# Minibinder variants against a thioredoxin domain-containing protein

The target, a thioredoxin domain-containing protein from Mesangiospermae: MRMGNIFTSLCFLSKLWSTNDDDDDDDDSCCHVNFSGGNVTLITTKESWEQKIEEARKDNKIVIANFSASWCRPCKMIAPFYCELSEKQPSLRFLVVDVDELSDLSSSWEVKATPTFFFIKDGKKFDSLLGANKTELENKITTIIDSKTPCQP

The starting minibinder: SIIKEMRMYAKILEKTADKIEENKSKEAEKAFYKLAEYAHNELDKLFDKIGSEDFLILTFELKMLIKKGDGNFGEFKEVLEDISEFLRKAAQ

Co-folded model of the target and the binder:
């Protein structure tokens, strides 16, 4: 009697899970992120995207756009930190775009994975970060802030 | 080790996709999508260890095929082959 490869695969996967020690991430209890707690704007339409980009251009503000997805575990894990950064850096504009809701926008910006962070000035991308790397995200923000030093001689 | 085991998952899914193409059944197809979803979630966890943009792109492509849900197991096979090959190189 031949057992299906699918059932064998499920059994094997269960064994591998027990060796990975995944106590912290089994429930994904920290994955639900409330963006309403930060200075982050959730973009739900292309028109809103265009409006926020133009507002930032007029205000001479740099935009950070977080292209994210609700199913993306790295996105969920970095989202609280992204909200924290938005509160600490009011001189920047922080946006979130769901790649499933705005798929045409995401394709036009060539998003190939989530999370992807774009750094935008005057409607043009000047830097990007692919992946949920808190240290690199903070470093890129610090570099931007340092290059804009308001008290330059 | 963990990378080699995840590569084995990718190869198992690749072979399962071939079998489903040969003997399509609603039950087998449903089981494949459940296994693929689980595998994607576990591959997502490996990003911290592998730290590669290419890996993140491949796992994103796998997720998009799962969400598309159109039963194109040839596309699944192609992406899973790429994931398996990437993991082979990463295990070296």
């Amino acid at each position: 009697m031949r057992m299906g490869n699918i059932f064998t695969s499920l059994c094997f996967l269960s064994k591998l899970w027990s060796t990975n020690d995944d106590d912290d991430d089994d429930d994904d209890s920290c994955c639900h992120v409330n963006f309403s707690g930060g200075n982050v704007t959730l973009i739900t339409t292309k028109e809103s995207w265009e409006q926020k980009i133009e507002e930032a251009r007029k205000d001479n503000k740099i935009v950070i756009a977080n292209f994210s997805a609700s199913w993306c575990r790295p996105c969920k894990m970095i989202a609280p930190f992204y909200c924290e950064l938005s509160e600490k850096q009011p001189s920047l504009r922080f946006l979130v775009v769901d790649v499933d809701e705005l798929s045409d926008l995401s394709s036009s910006w060539e998003v190939k994975a989530t999370p992807t962070f774009f750094f935008i000035k005057d409607g043009k991308k000047f830097d990007s970060l692919l992946g949920a790397n808190k240290t690199e995200l903070e470093n890129k923000i610090t570099t931007i802030i340092d290059s804009k030093t308001p008290c330059q001689p | 080790s963990i990378i080699k085991e995840m590569r084995m998952y990718a190869k198992i899914l690749e072979k399962t996709a071939d079998k489903i193409e040969e003997n399509k059944s609603k039950e087998a197809e449903k089981a494949f999508y459940k296994l693929a979803e689980y595998a994607h979630n576990e591959l997502d966890k490996l990003f911290d260890k592998i730290g590669s943009e290419d890996f993140l792109i491949l796992t994103f492509e796998l997720k998009m095929l799962i969400k598309k849900g159109d039963g194109n197991f040839g596309e699944f096979k192609e992406v899973l082959e790429d994931i398996s090959e990437f993991l082979r190189k990463a295990a070296q």

All structures and binding outcomes here are computed predictions, not measurements.

## Helix 1 and the charged residues of helix 2

The first variant makes the edit K19L in binder helix 1, where the lysine has no steady contact with the target. Once K19L is in the sequence, predicted affinity is lower, and the starting design remains the current lead. The variant cannot be placed on the target with confidence, and the contacts do not explain why.

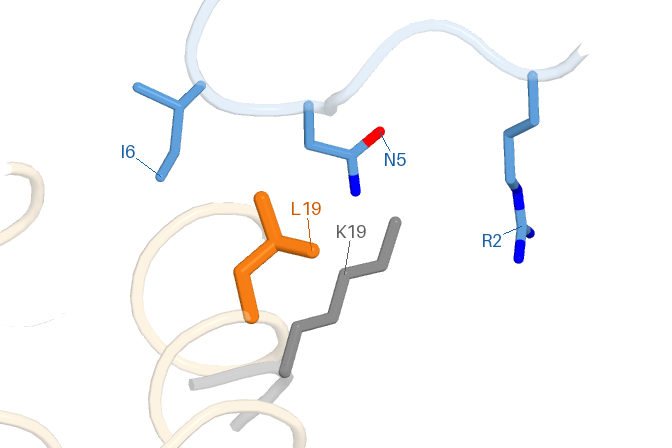
K19L laid onto the earlier pose near target R2, N5 and I6, with the old side chain gray, the new one orange and target residues blue. Dashes in these pictures mark polar contacts in a single prediction; the text follows the consensus of the predictions, so the two can differ.

The next variant pairs D44K in helix 2 with K63R in helix 3. D44 rests against target P74, and K63 against target W71. Introducing the pair is predicted to lower binding. No reliable pose emerges. A lysine at 44 may be repelled by nearby target R73, although either edit could be responsible.

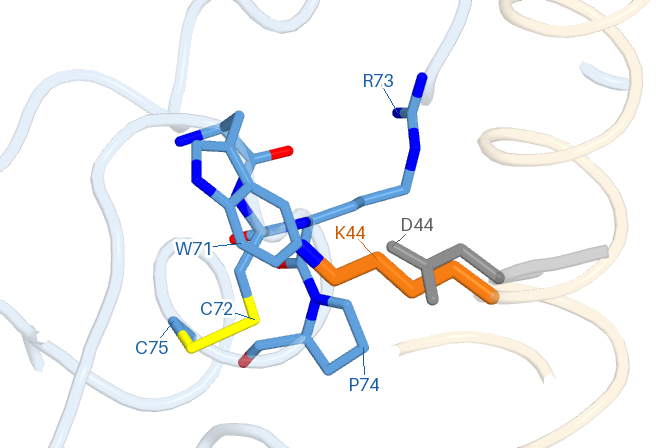
D44K laid onto the earlier pose, beside target W71, R73 and P74.

K45L replaces a helix 2 lysine that forms a salt bridge with target D22 and touches target R73, while L56V shortens a helix 3 side chain that meets target L130. The combination is likely a setback. Its placement is uncertain, but leucine cannot keep the salt bridge and valine has less reach, so both edits may contribute.

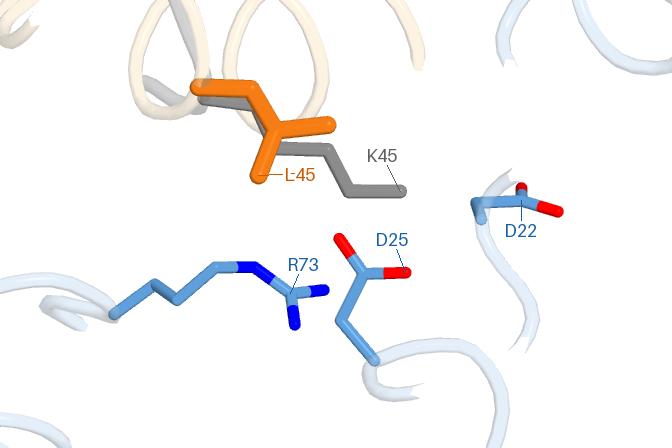
K45L laid onto the earlier pose, with target D22, D25 and R73.

## Helices 2 and 3 around target W71 and L130

L56I and M64K both alter helix 3, where L56 contacts target L130 and M64 grazes target W71. The modelled result is a regression from the current lead, without a dependable pose. Isoleucine branches closer to the backbone and may fit less well, or the added charge may suit the tryptophan's surroundings poorly.

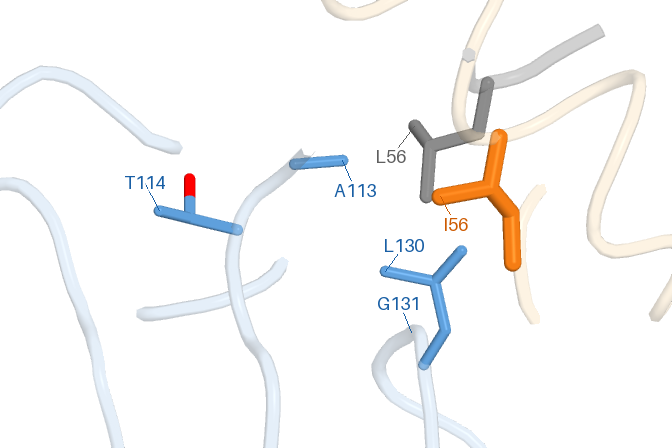
L56I beside target A113, T114, L130 and G131.

K24N changes a loop residue with no steady target contact, and F60Y adds a hydroxyl to a helix 3 ring lying against target W71, K112, A113 and T114. With both in the sequence, predicted affinity is higher, and this variant becomes the current lead. The pose shifts, Y60 keeps the same partners, and N24 has no steady contact at this stage. Tyrosine plausibly preserves ring packing while suiting a partly polar site, but neither edit is tested alone.

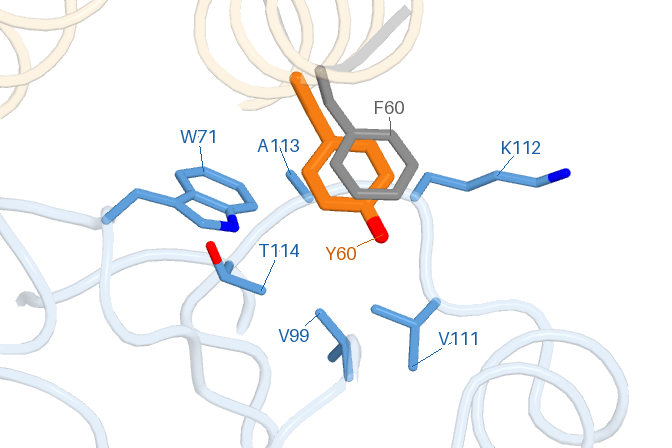
F60Y among target W71, K112, A113 and T114.

E42K and F47Y come together in helix 2. E42 has no steady partner, while F47 lies against target G131 and A132. Introducing them raises predicted binding greatly, and both are carried forward. Y47 contacts target P74 and hydrogen bonds to the backbone of target A132, K42 brushes target D22, and binder L13 gains contact with target L13. The hydroxyl may anchor the ring, and the charge reversal may suit the target's acidic loop; their shares cannot be separated.

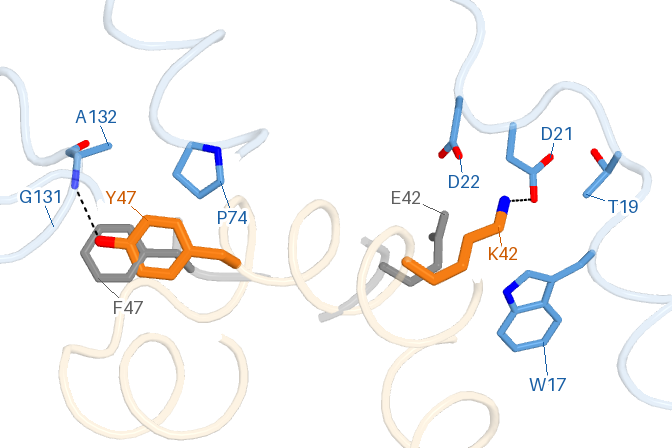
F47Y and E42K, with target W17, D22, P74, G131 and A132.

I20W enlarges a loop residue touching target I6, and L56K puts a charge where leucine now meets target A113 and L130. This variant is likely a large setback. It has no trustworthy pose to inspect. Tryptophan could crowd its site, and burying lysine between nonpolar side chains is generally costly.

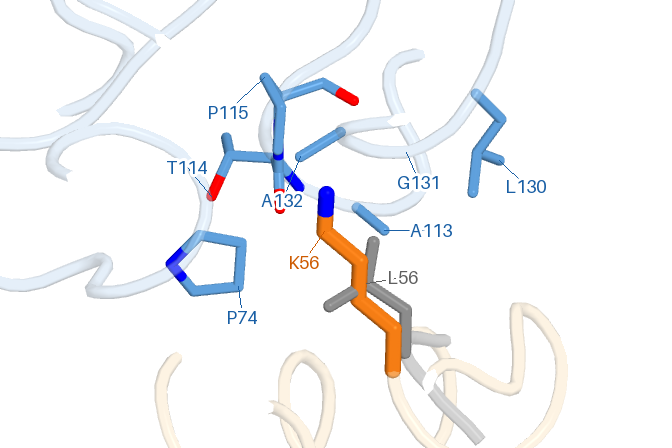
L56K laid onto the earlier pose, near target P74, A113 and L130.

K63F, made alone, exchanges the lysine lying against target W71 for an aromatic residue. The prediction is a large regression from the current lead, and the binder's placement becomes uncertain. A neighboring tryptophan does not guarantee room for another ring: a flexible chain may fit along target W71 where rigid phenylalanine cannot.

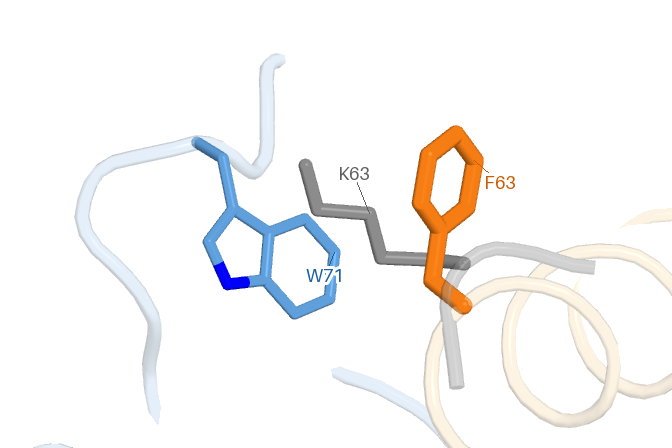
K63F laid onto the earlier pose, next to target W71.

Y60M removes the ring that contacts target W71, K112, A113 and T114. Once it is in the sequence, computed affinity is far lower. The pose shifts, and M60 meets target C72 and P74 instead. Binder D44 gains a salt bridge and a backbone hydrogen bond with target R73, and binder L56 reaches target P74. However, binder L13, A39 and H40 lose target L13, W17 and W71, respectively. The ring at 60 probably helps set the orientation of the whole binder.

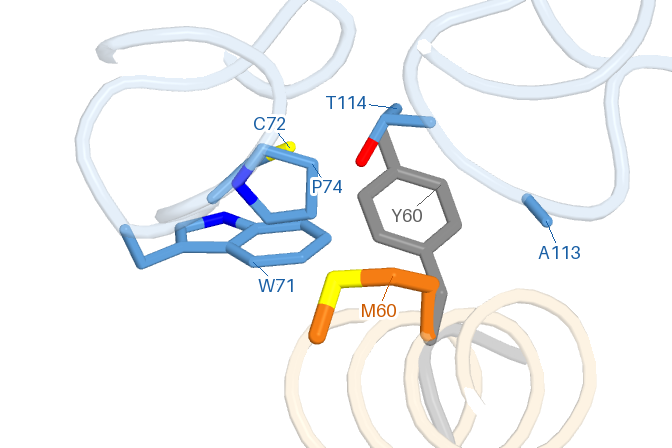
Y60M with the old binder laid onto the new pose, showing target W71, C72, P74, A113 and T114.

## From the target's N-terminal helix to L130 and R73

T16Q lengthens a polar helix 1 residue that touches target L10. Introducing it is expected to leave binding about the same, and it is not carried forward. Q16 still meets target L10, although binder L13 loses target L13. The position seems to accept either polar side chain.

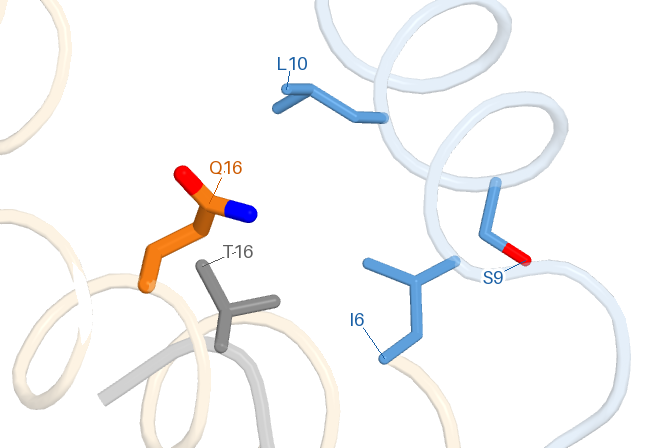
T16Q beside target I6, S9 and L10.

E53M replaces the helix 3 glutamate resting against target L130. It is likely a major setback, and no reliable pose is obtained. The contacts do not explain this, since methionine would ordinarily suit a leucine neighbor. One nonpolar contact is evidently too little to tell whether a charged residue can be replaced.

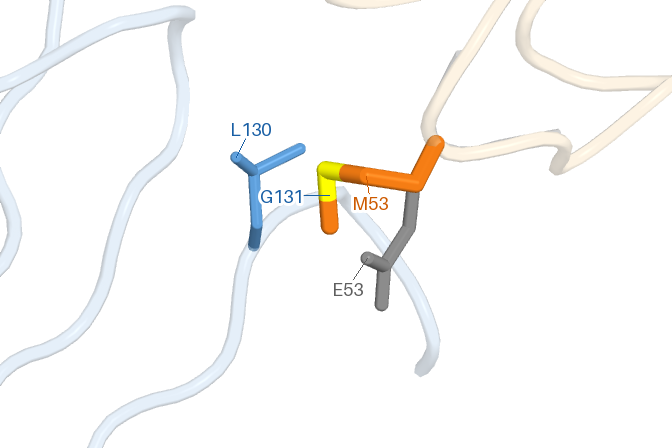
E53M laid onto the earlier pose, with target L130 and G131.

Y9M and Y60I each remove an aromatic ring. Y9 in helix 1 lies against target L13, L16 and W17, and Y60 against target W71 and K112 through T114. The modelled outcome is a steep regression from the current lead, with no dependable placement. Losing the ring at 60 could be enough, as Y60M suggests, so the effect of Y9M remains unknown.

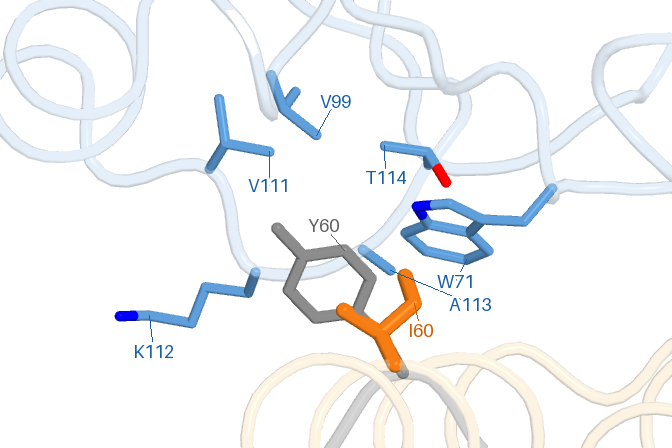
Y60I laid onto the earlier pose, among target W71, K112, A113 and T114.

D44E extends an acidic residue that touches target R73 and P74 and hydrogen bonds to that arginine's backbone. Alongside it, K63M removes the charge beside target W71. With both in the sequence, predicted affinity is essentially unchanged, and the current lead stays. Both new residues reproduce the old contacts. This suggests that 44 accepts either acid, and that a slender, flexible chain matters more than charge at 63.

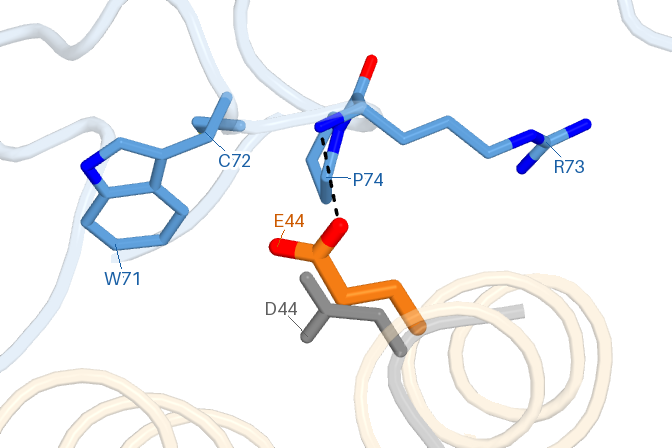
D44E beside target W71, C72, R73 and P74.

## Helices 1 and 2 along the target's N-terminal helix

Y38K replaces the helix 2 tyrosine that sits against target W17. Introducing it is predicted to raise binding, and the variant becomes the current lead. K38 still contacts target W17, while helix 1 changes partners: binder I12 trades target L13 for target K15 and L16, binder K15 gains target F12, and binder Y9 loses target L13 and W17. Lysine can lay its carbon chain along a tryptophan and offer its charge to the ring. That chemistry, or the rearranged helix contacts, may account for the gain.

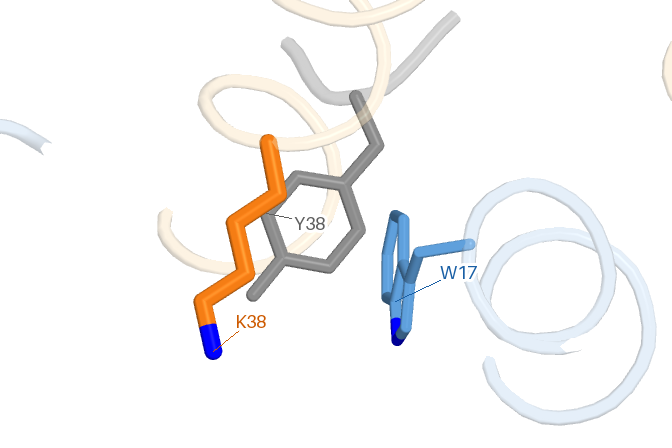
Y38K next to target W17.

The next variant combines E5K and K19L in helix 1. E5 has no steady contact, whereas K19 now touches target T8, S9 and F12. The pair is likely a wash and is not kept. In a shifted pose, K5 forms a salt bridge with target D21, L19 meets target I6 and S9, and binder Y9 regains target W17. Binder I12 and K15 lose target K15 and F12, respectively, and binder T16 loses a hydrogen bond to the backbone of target L13. Gains and losses may cancel.

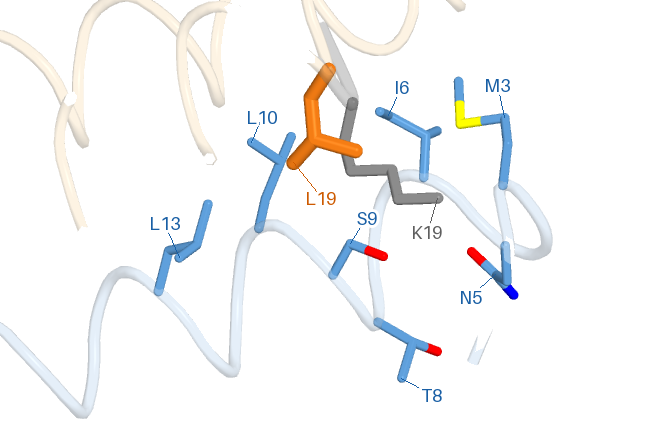
K19L in the paired variant, near target I6, T8, S9 and L10.

K19L is then made alone, again replacing the lysine against target T8, S9 and F12. The prediction shows no real change from the current lead, which stays. L19 contacts target I6, S9, L10 and L13, and binder Y9, I12 and L13 all gain target W17, but the same contacts of binder I12, K15 and T16 disappear. Leucine appears to trade one workable arrangement for another. Since this edit fares worse in the starting design, its effect seems to depend on the surrounding sequence and pose.

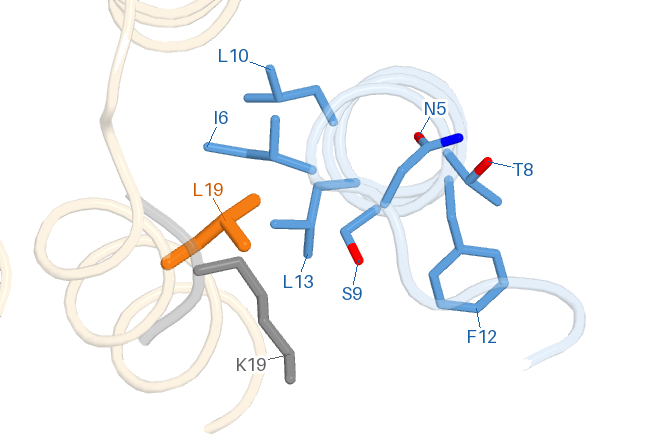
K19L alone, with target I6, S9, L10, F12 and L13.

Binder edits L13M and K38R follow. The leucine makes only glancing contact with target L13 and L16, and the lysine lies along target W17. Once both are in place, expected affinity is about the same, and neither is kept. M13 reaches target W17 while R38 only skims it. Binder T16 loses its hydrogen bond, and binder L35 and A39 lose target W17 and L13, respectively. Packing seems to be redistributed without a net gain.

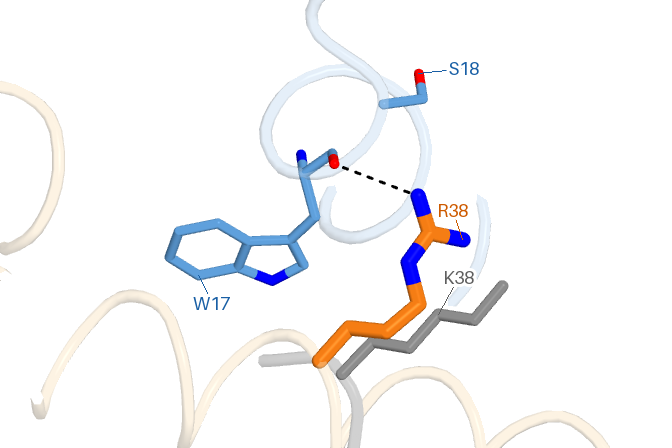
K38R beside target W17 and S18.

## The contacts with target N5 and A132

E21L replaces a loop glutamate that touches and hydrogen bonds to target N5. With it, Y47T shortens the residue that contacts target P74 and bonds to the backbone of target A132. Introducing both sharply lowers predicted binding. The pose shifts, L21 has no steady partner, and T47 scarcely reaches target P74. Helix 1 gains contact with target W17 but loses target F12 and K15 and the bond to target L13. The missing hydrogen bonds and ring are plausible causes, though neither edit is isolated.

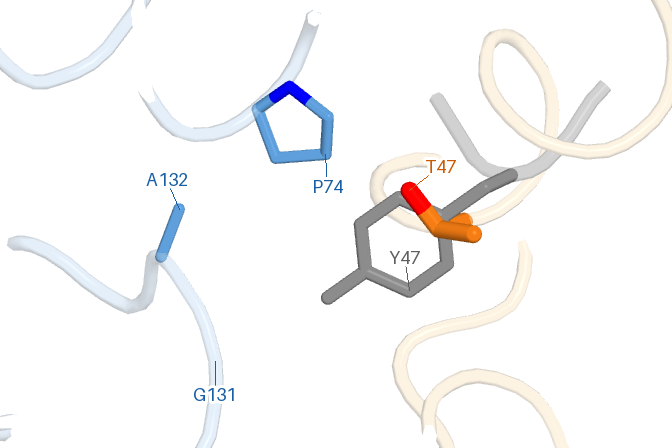
Y47T with target P74, G131 and A132.

## The whole interface

The best design overall carries K24N, Y38K, E42K, F47Y and F60Y, and is predicted to bind far better than the start, with a confidently modelled interface.

Its sequence: SIIKEMRMYAKILEKTADKIEENNSKEAEKAFYKLAEKAHNKLDKLYDKIGSEDFLILTYELKMLIKKGDGNFGEFKEVLEDISEFLRKAAQ

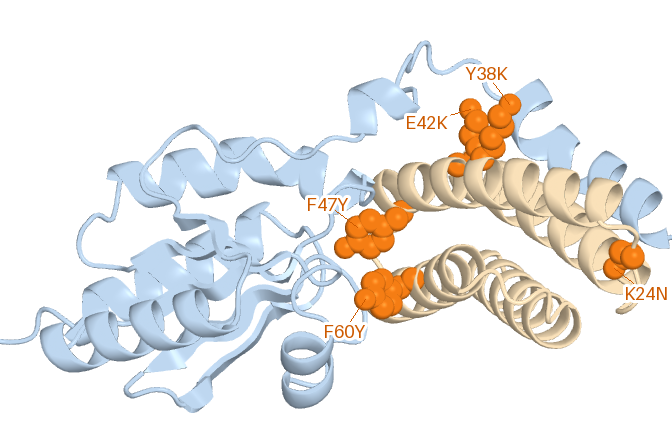
The final complex, with the target pale blue, the binder pale orange and side chains that differ from the start as orange spheres.

The predictions favor an aromatic ring at binder position 60, against target W71 and K112 through T114. They also favor tyrosine at 47, reaching target P74 and the backbone of target A132, although that evidence comes from paired edits. Around target R73 and the acidic loop, the preferred design has acids at binder 44 and 48 and a lysine at 45 that bridges to target D22 and D24.

Along the target's N-terminal helix, nonpolar binder residues such as I12, F32 and L35 supply packing, and lysines at 38 and 42 meet target W17. Lysine is favored over tyrosine at 38, while positions 16 and 19 tolerate some change in the improved designs.

The predictions also favor keeping binder E53, a flexible lysine or methionine at 63, and probably L56, whose replacements all come with a second edit. They argue against removing the ring at 60 or adding one at 63 and, less directly, against a positive charge at 44 or 56 or a nonpolar residue at 21 or 45.